# Shaping a minibinder for ADP-ribosylation factor

How can a pair of helices cover an oily protein surface while also accommodating the polar and charged groups scattered through it? That is the problem posed by this site on ADP-ribosylation factor, a small eukaryotic GTPase. Burying nonpolar side chains is generally favorable, but a polar group stripped of its water needs a new partner.

Target sequence: MGNLFGSLFKGLFGKKEVRILMVGLDAAGKTTILYKLKLGEIVTTIPTIGFNVETVEYKNISFTVWDVGGQDKIRPLWRHYFQNTQGLIFVVDSNDRERVNEARDELMRMLSEDELRDAALLVFANKQDLPNAMNAAEVTDKLGLHSLRHRTWYIQATCATNGDGLYEGLDWLSNELKGQK

Starting minibinder, 66 residues: QSPEEARAIAAEAARLERRIKELFPILLKLIDKMEEGEKGLEAEFKAYADEFFATLERYVRVKHLQ

Structure prediction before any mutation:
Amino acid sequence: MGNLFGSLFKGLFGKKEVRILMVGLDAAGKTTILYKLKLGEIVTTIPTIGFNVETVEYKNISFTVWDVGGQDKIRPLWRHYFQNTQGLIFVVDSNDRERVNEARDELMRMLSEDELRDAALLVFANKQDLPNAMNAAEVTDKLGLHSLRHRTWYIQATCATNGDGLYEGLDWLSNELKGQK
Amino acid sequence: QSPEEARAIAAEAARLERRIKELFPILLKLIDKMEEGEKGLEAEFKAYADEFFATLERYVRVKHLQ
Repeated sequence: MGNLFGSLFKGLFGKKEVRILMVGLDAAGKTTILYKLKLGEIVTTIPTIGFNVETVEYKNISFTVWDVGGQDKIRPLWRHYFQNTQGLIFVVDSNDRERVNEARDELMRMLSEDELRDAALLVFANKQDLPNAMNAAEVTDKLGLHSLRHRTWYIQATCATNGDGLYEGLDWLSNELKGQK
Repeated sequence: QSPEEARAIAAEAARLERRIKELFPILLKLIDKMEEGEKGLEAEFKAYADEFFATLERYVRVKHLQ
């Protein structure tokens, strides 16, 4: 049935396949965001092999969540998966000042991948409901987003648990993806 | 959904899960060899990686039917 977030993506239904990858450090809120979209049943991979991926498919659109921190050994496999990825959502825990530089390093490493060269970047500065969270401007600075060249990007303050900011961020991403191909 | 259809769907999911479990160690071993400098493995890695992700995509679709 109709869904607020599903209706955002109507302009993409004429395309072949749209792959959106959601990444960020563990505990940033990626799974909560995916659940909040209510686009369909979330399917998880087989945890026993140490490769944990959560996916929901909605029409021709695939949303896939990966935990990228601490798994450098399988990066060649990640790189292979990134092919045909049109949108990249990077989720950062705005309250975790201790790991924001780790998040920056991982984001920049991903953006250096040739396979993601053309992907639009949406950053969710998540957990804005917490009293000491960095605001979007501070996260922009800590992640070094203004230094990006030849990359379309947008940052959106969010609280995944109540859904705040998700519509606005995904509206931006959908409009950006409509302009591609 | 008939009981026969449900059993067929569950059997397909199990087959795909087994294949994923077979492919992942192969990919890890190829990554190790490539990091050690062994050459000529790129085509083999690509073939197994292509199968791995195709199998994952099919697994997701089959799980949606359950």

All structures and outcomes here are computed predictions about the interface, with no experiment behind them. Each mutant is built from and compared with the current lead, initially the starting design.

## 1. His64Arg

Binder His64, near the end of helix 2, rests against target Glu41. Once His64Arg is in the sequence, predicted affinity is about the same. Arginine gives up that packing and hydrogen-bonds to the backbone of target Glu57, apparently an even trade. The current lead keeps histidine.

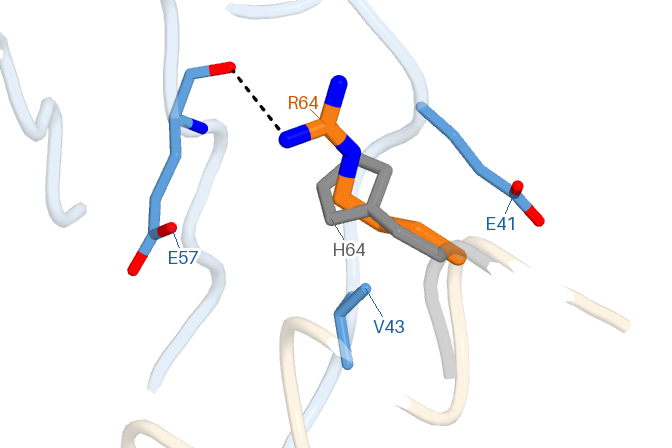
His64Arg with the old side chain in gray, the new one in orange, and target Glu41, Val43 and Glu57 in blue. In every panel, a dashed line is a polar contact in that particular model; the text follows the consensus of the predictions, so the two can differ.

## 2. Glu17Lys

Binder Glu17, in helix 1, lies against Ile46 in a target loop. Glu17Lys moves predicted binding in neither direction and is not kept. Lysine touches the same isoleucine, suggesting that the contact uses the side chain's carbons regardless of its charge.

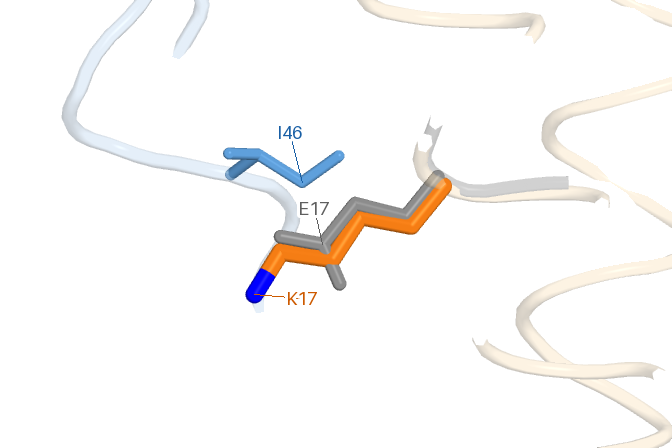
Glu17Lys beside target Ile46.

## 3. Val60Lys

Binder Val60, in helix 2, sits on the target's strands at Val43, Thr55 and Glu57. In the Val60Lys mutant, the binder's modelled hold is weaker. No reliable bound arrangement emerges, but a long, charged side chain probably fits poorly where compact valine lay. Valine stays.

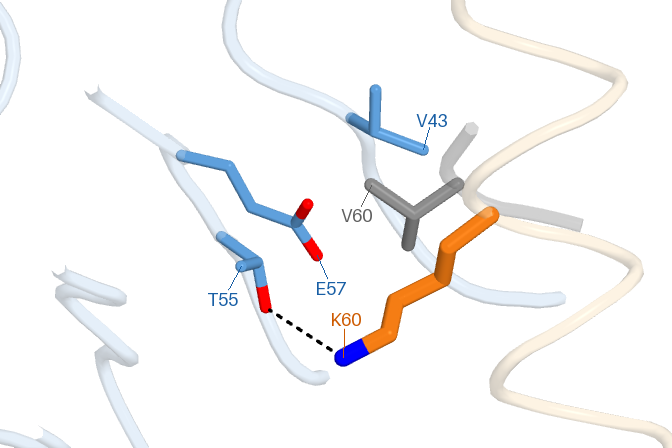
Val60Lys with target Val43, Thr55 and Glu57.

## 4. Leu56Pro

Binder Leu56, in helix 2, contacts Thr45 on a target strand. Leu56Pro is predicted to weaken binding and is dropped. The binder cannot be placed with confidence. Proline lacks the backbone NH that helical hydrogen bonding needs, so a distorted helix is a plausible cause.

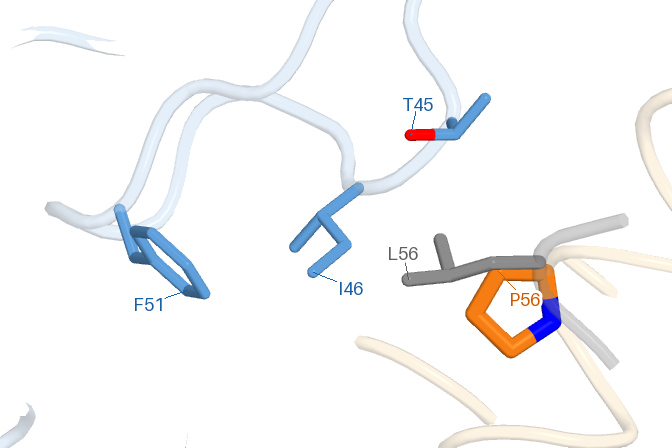
Leu56Pro with target Thr45, Ile46 and Phe51.

## 5. Glu17Arg

Arginine now replaces binder Glu17, the neighbor of target Ile46. Essentially no effect on affinity is expected, and glutamate stays. The Ile46 contact persists, as it does with lysine, reinforcing the inference that charge matters little here.

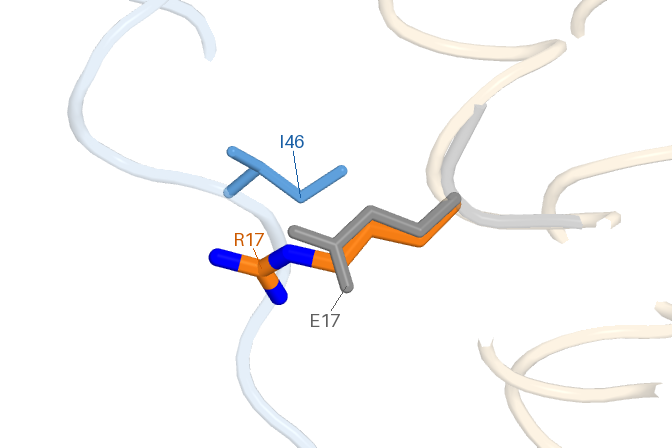
Glu17Arg beside target Ile46.

## 6. Leu56Trp

Binder Leu56 meets the target's strands at Thr45. With Leu56Trp in the sequence, predicted affinity is higher, and this mutant becomes the current lead.

Tryptophan spreads over target Val43, Thr44, Thr45, Val53 and Thr55, and hydrogen-bonds to Thr55. Binder Lys21 also gains contact with target Ile46. A broad ring bearing an NH probably suits this surface, where methyl groups mingle with threonine hydroxyls.

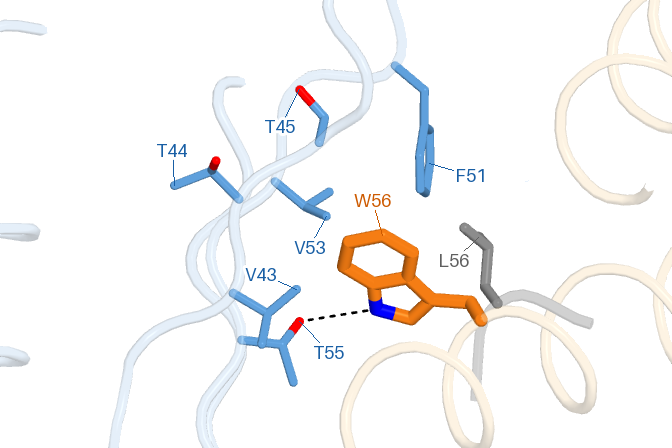
Leu56Trp with target Val43, Thr44, Thr45, Phe51, Val53 and Thr55.

## 7. His64Tyr

In the current lead, binder His64 leans on target Glu41 and hydrogen-bonds to its backbone. His64Tyr moves predicted binding downward and is discarded. Tyrosine touches target Glu41 and Val43 but loses the backbone bond. Binder Trp56 also loses its bond to target Thr55, while binder Glu17 and Lys63 leave target Ile46 and Val43, respectively. The larger ring may shift how the binder sits.

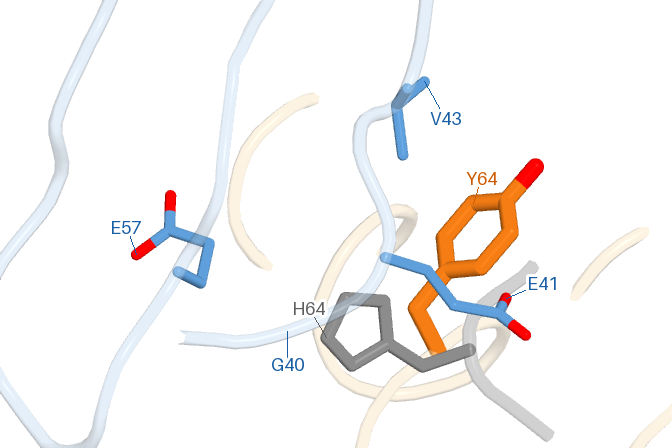
His64Tyr with target Gly40, Glu41, Val43 and Glu57.

## 8. His64Arg with Trp56 present

Arginine again replaces binder His64, which here has both packing and a backbone hydrogen bond with target Glu41. In this mutant, the modelled hold on the target is roughly unchanged. Arginine only grazes target Glu41 and Glu57, and the contacts do not explain why this costs so little. Histidine remains.

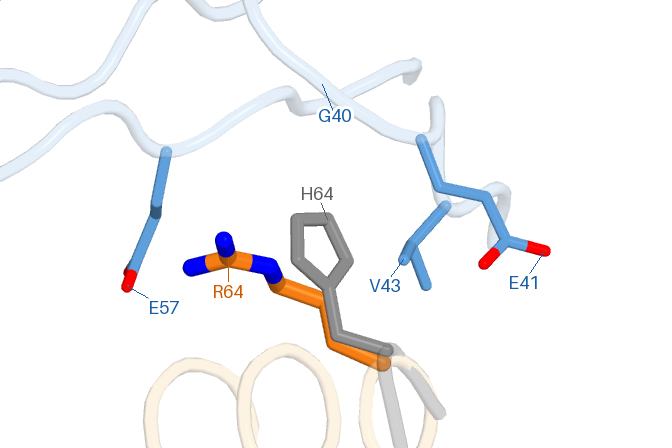
His64Arg with target Gly40, Glu41, Val43 and Glu57.

## 9. Ala49Ile

Binder Ala49, in helix 2, sits against His80 on a target helix. Ala49Ile is predicted to weaken binding greatly, so alanine stays. Isoleucine reaches target Leu77 as well as His80, but binder Trp56 loses its contact with target Val43 and its bond to Thr55. Extra bulk probably wedges the helix out of position, so a local gain in contact can be costly elsewhere.

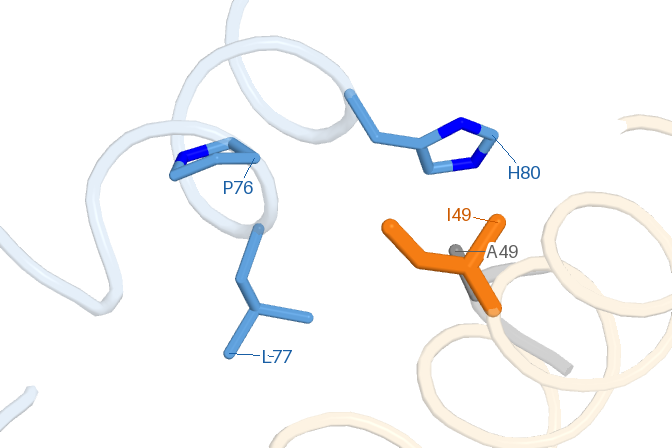
Ala49Ile with target Pro76, Leu77 and His80.

## 10. Lys46Ala

Binder Lys46, in helix 2, only brushes target His80. The expected effect of Lys46Ala on affinity is beneficial, and it joins Trp56 in the current lead. Alanine also scarcely reaches His80, so the contacts offer no explanation. Its strong preference for helices may contribute.

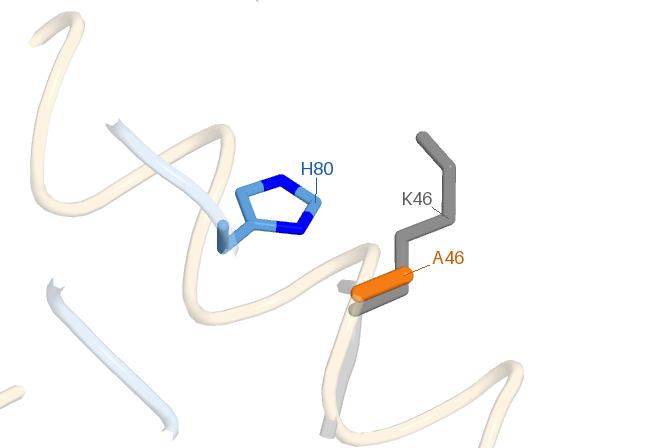
Lys46Ala near target His80.

## 11. Trp56Tyr

Binder Trp56 covers target Val43, Thr44, Thr45, Val53 and Thr55, hydrogen-bonding to the last. Once Trp56Tyr is in place, predicted affinity is about the same. Tyrosine contacts target Thr45, Phe51, Val53 and Thr55 and preserves the bond, suggesting that either polar aromatic ring serves. Tryptophan is retained.

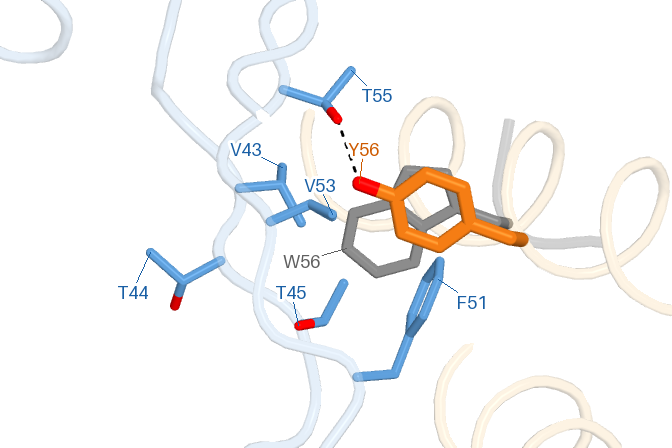
Trp56Tyr with target Val43, Thr44, Thr45, Phe51, Val53 and Thr55.

## 12. Ala49Glu

Glutamate replaces binder Ala49, whose methyl group meets target His80. Predicted binding moves sharply downward, and the mutation is dropped.

Glutamate merely skims target Pro76 and Leu77. Binder Ile31 and Phe45 leave target Pro76, and binder Asp50 loses its hydrogen bond to target His80. Binder Trp56 and Glu57 form new bonds to target Tyr81 and His80, respectively, suggesting a shifted interface. As with isoleucine, size is the likely problem, perhaps compounded here by charge.

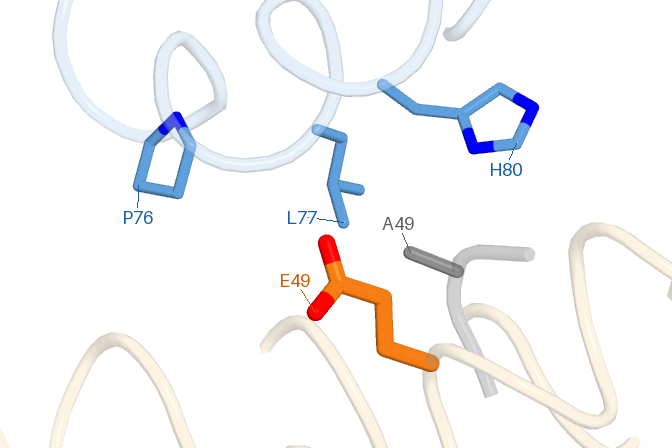
Ala49Glu with target Pro76, Leu77 and His80.

## 13. Arg61His

Binder Arg61, in helix 2, lies against target Glu57 and forms a salt bridge with it. In the Arg61His mutant, the computed hold is much the same, so arginine stays. Histidine hydrogen-bonds to that glutamate, which no longer touches binder Val60 or lies close to the binder's own Glu57. Reduced charge repulsion may offset the lost interactions.

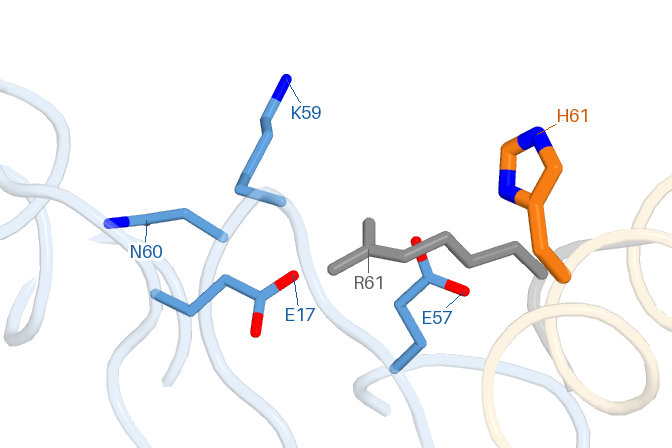
Arg61His with target Glu17, Glu57, Lys59 and Asn60.

## 14. Phe53Asp

Binder Phe53, in helix 2, nestles among target Phe51, Leu77, His80 and Tyr81. Phe53Asp is predicted to weaken binding severely and is not kept. There is no dependable bound structure to inspect. A small carboxylate would probably leave this largely nonpolar patch unfilled and be costly to strip of water.

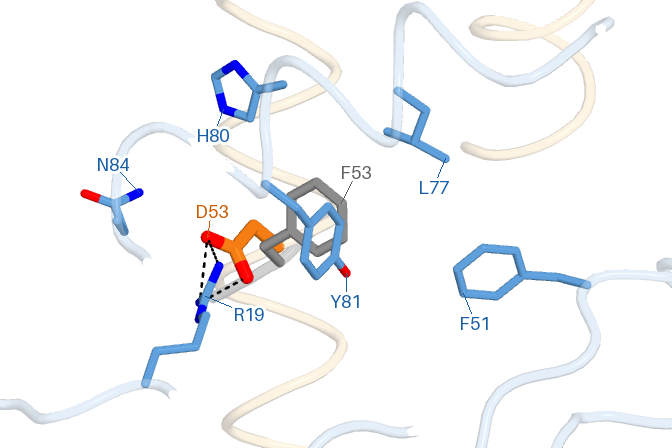
Phe53Asp with target residues including Phe51, Leu77, His80 and Tyr81.

## 15. Leu27Pro

Binder Leu27, in helix 1, touches target Leu77. The expected effect of Leu27Pro on affinity is detrimental, and leucine stays. Proline keeps that contact, binder Leu28 reaches target Ile74, and binder His64 bonds to the backbone of target Glu41. These contacts do not account for the decline; strain from proline within a helix might.

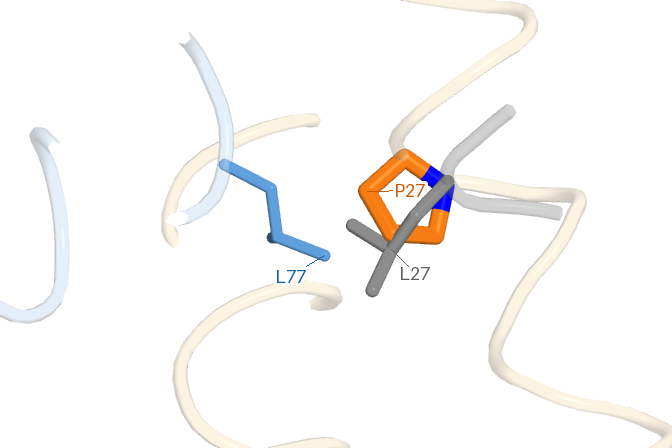
Leu27Pro beside target Leu77.

## 16. His64Gln

In the current lead, binder His64 has only marginal contact with target Gly40 and Glu41. Once His64Gln is in the sequence, predicted affinity is higher, and the mutation is carried forward.

Glutamine rests on target Glu41 and hydrogen-bonds to the backbone of target Glu57, a residue that binder Glu57 now also touches. Neither arginine nor tyrosine achieves that packing and that bond together, so a slender, flexible amide may help by allowing both.

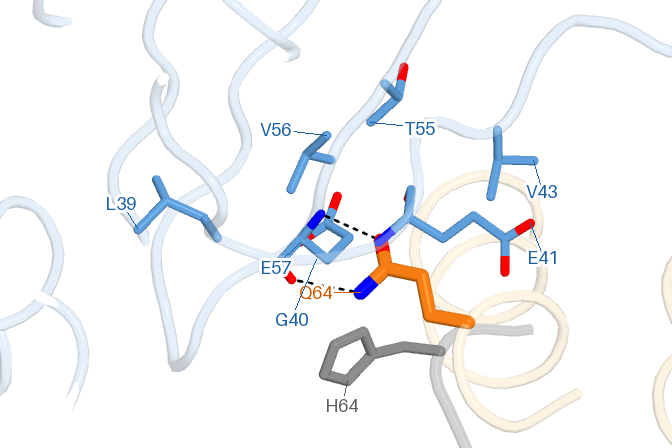
His64Gln with target residues including Gly40, Glu41, Val43 and Glu57.

## 17. Lys29Asp

Binder Lys29, in helix 1, makes no lasting contact with the target. Lys29Asp leaves predicted binding about level and is not adopted. Aspartate finds no steady partner either, which probably explains why the charge reversal matters little.

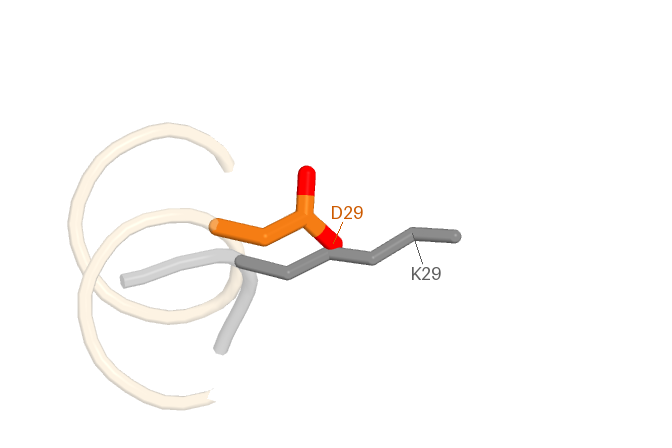
Lys29Asp, with no target residue near enough to draw.

## 18. Phe53Val

Binder Phe53 now contacts target Phe51, Leu77 and Tyr81. In the Phe53Val mutant, the modelled hold is far weaker, so phenylalanine stays. Valine reaches only target Tyr81, and binder Phe45, Glu57 and Val60 lose their packing against target Leu77, Glu57 and Val56, respectively. Taken with the aspartate result, this suggests that the position needs a large side chain as well as a nonpolar one.

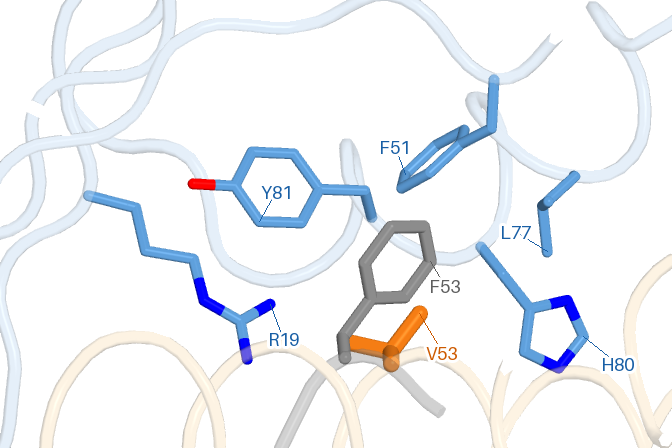
Phe53Val with target Arg19, Phe51, Leu77, His80 and Tyr81.

## What this target wants from a binder

The best design combines Lys46Ala, Leu56Trp and His64Gln. Its interface is confidently modelled, and its predicted binding is far better than that of the starting design.

Final sequence: QSPEEARAIAAEAARLERRIKELFPILLKLIDKMEEGEKGLEAEFAAYADEFFATWERYVRVKQLQ

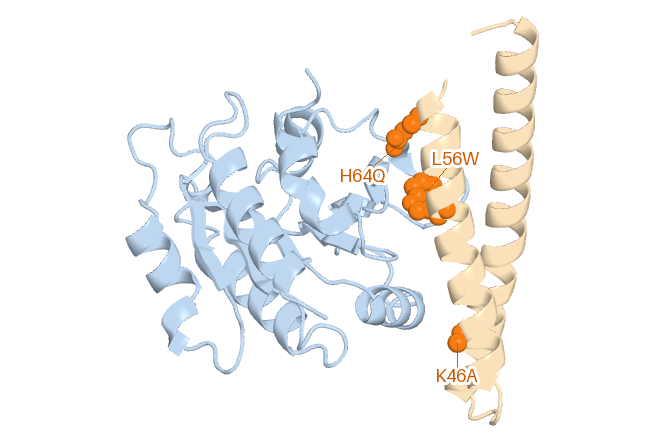
The final complex, with the target in pale blue, the binder in pale orange and the side chains changed from the start as orange spheres.

The predictions favor a nonpolar core in which binder Phe24, Phe45, Phe52 and Phe53 together cover target Phe51, Leu77 and their neighbors. Of these, only Phe53 is tested, and it appears to need its large ring. Nearby binder position 49 favors tiny alanine against target His80. Alanine is also preferred to lysine at binder position 46, for uncertain reasons.

Over the target's strands, the predictions favor tryptophan or tyrosine at binder position 56, combining broad packing with a hydrogen bond to target Thr55. They also favor compact valine at binder position 60 and glutamine at 64, where it spans target Glu41 and the Glu57 backbone. The charge changes tried at binder positions 17, 29 and 61 make little difference.

The predictions argue against proline within either binder helix, added bulk at 49, a small or acidic side chain at 53, lysine at 60 and tyrosine at 64.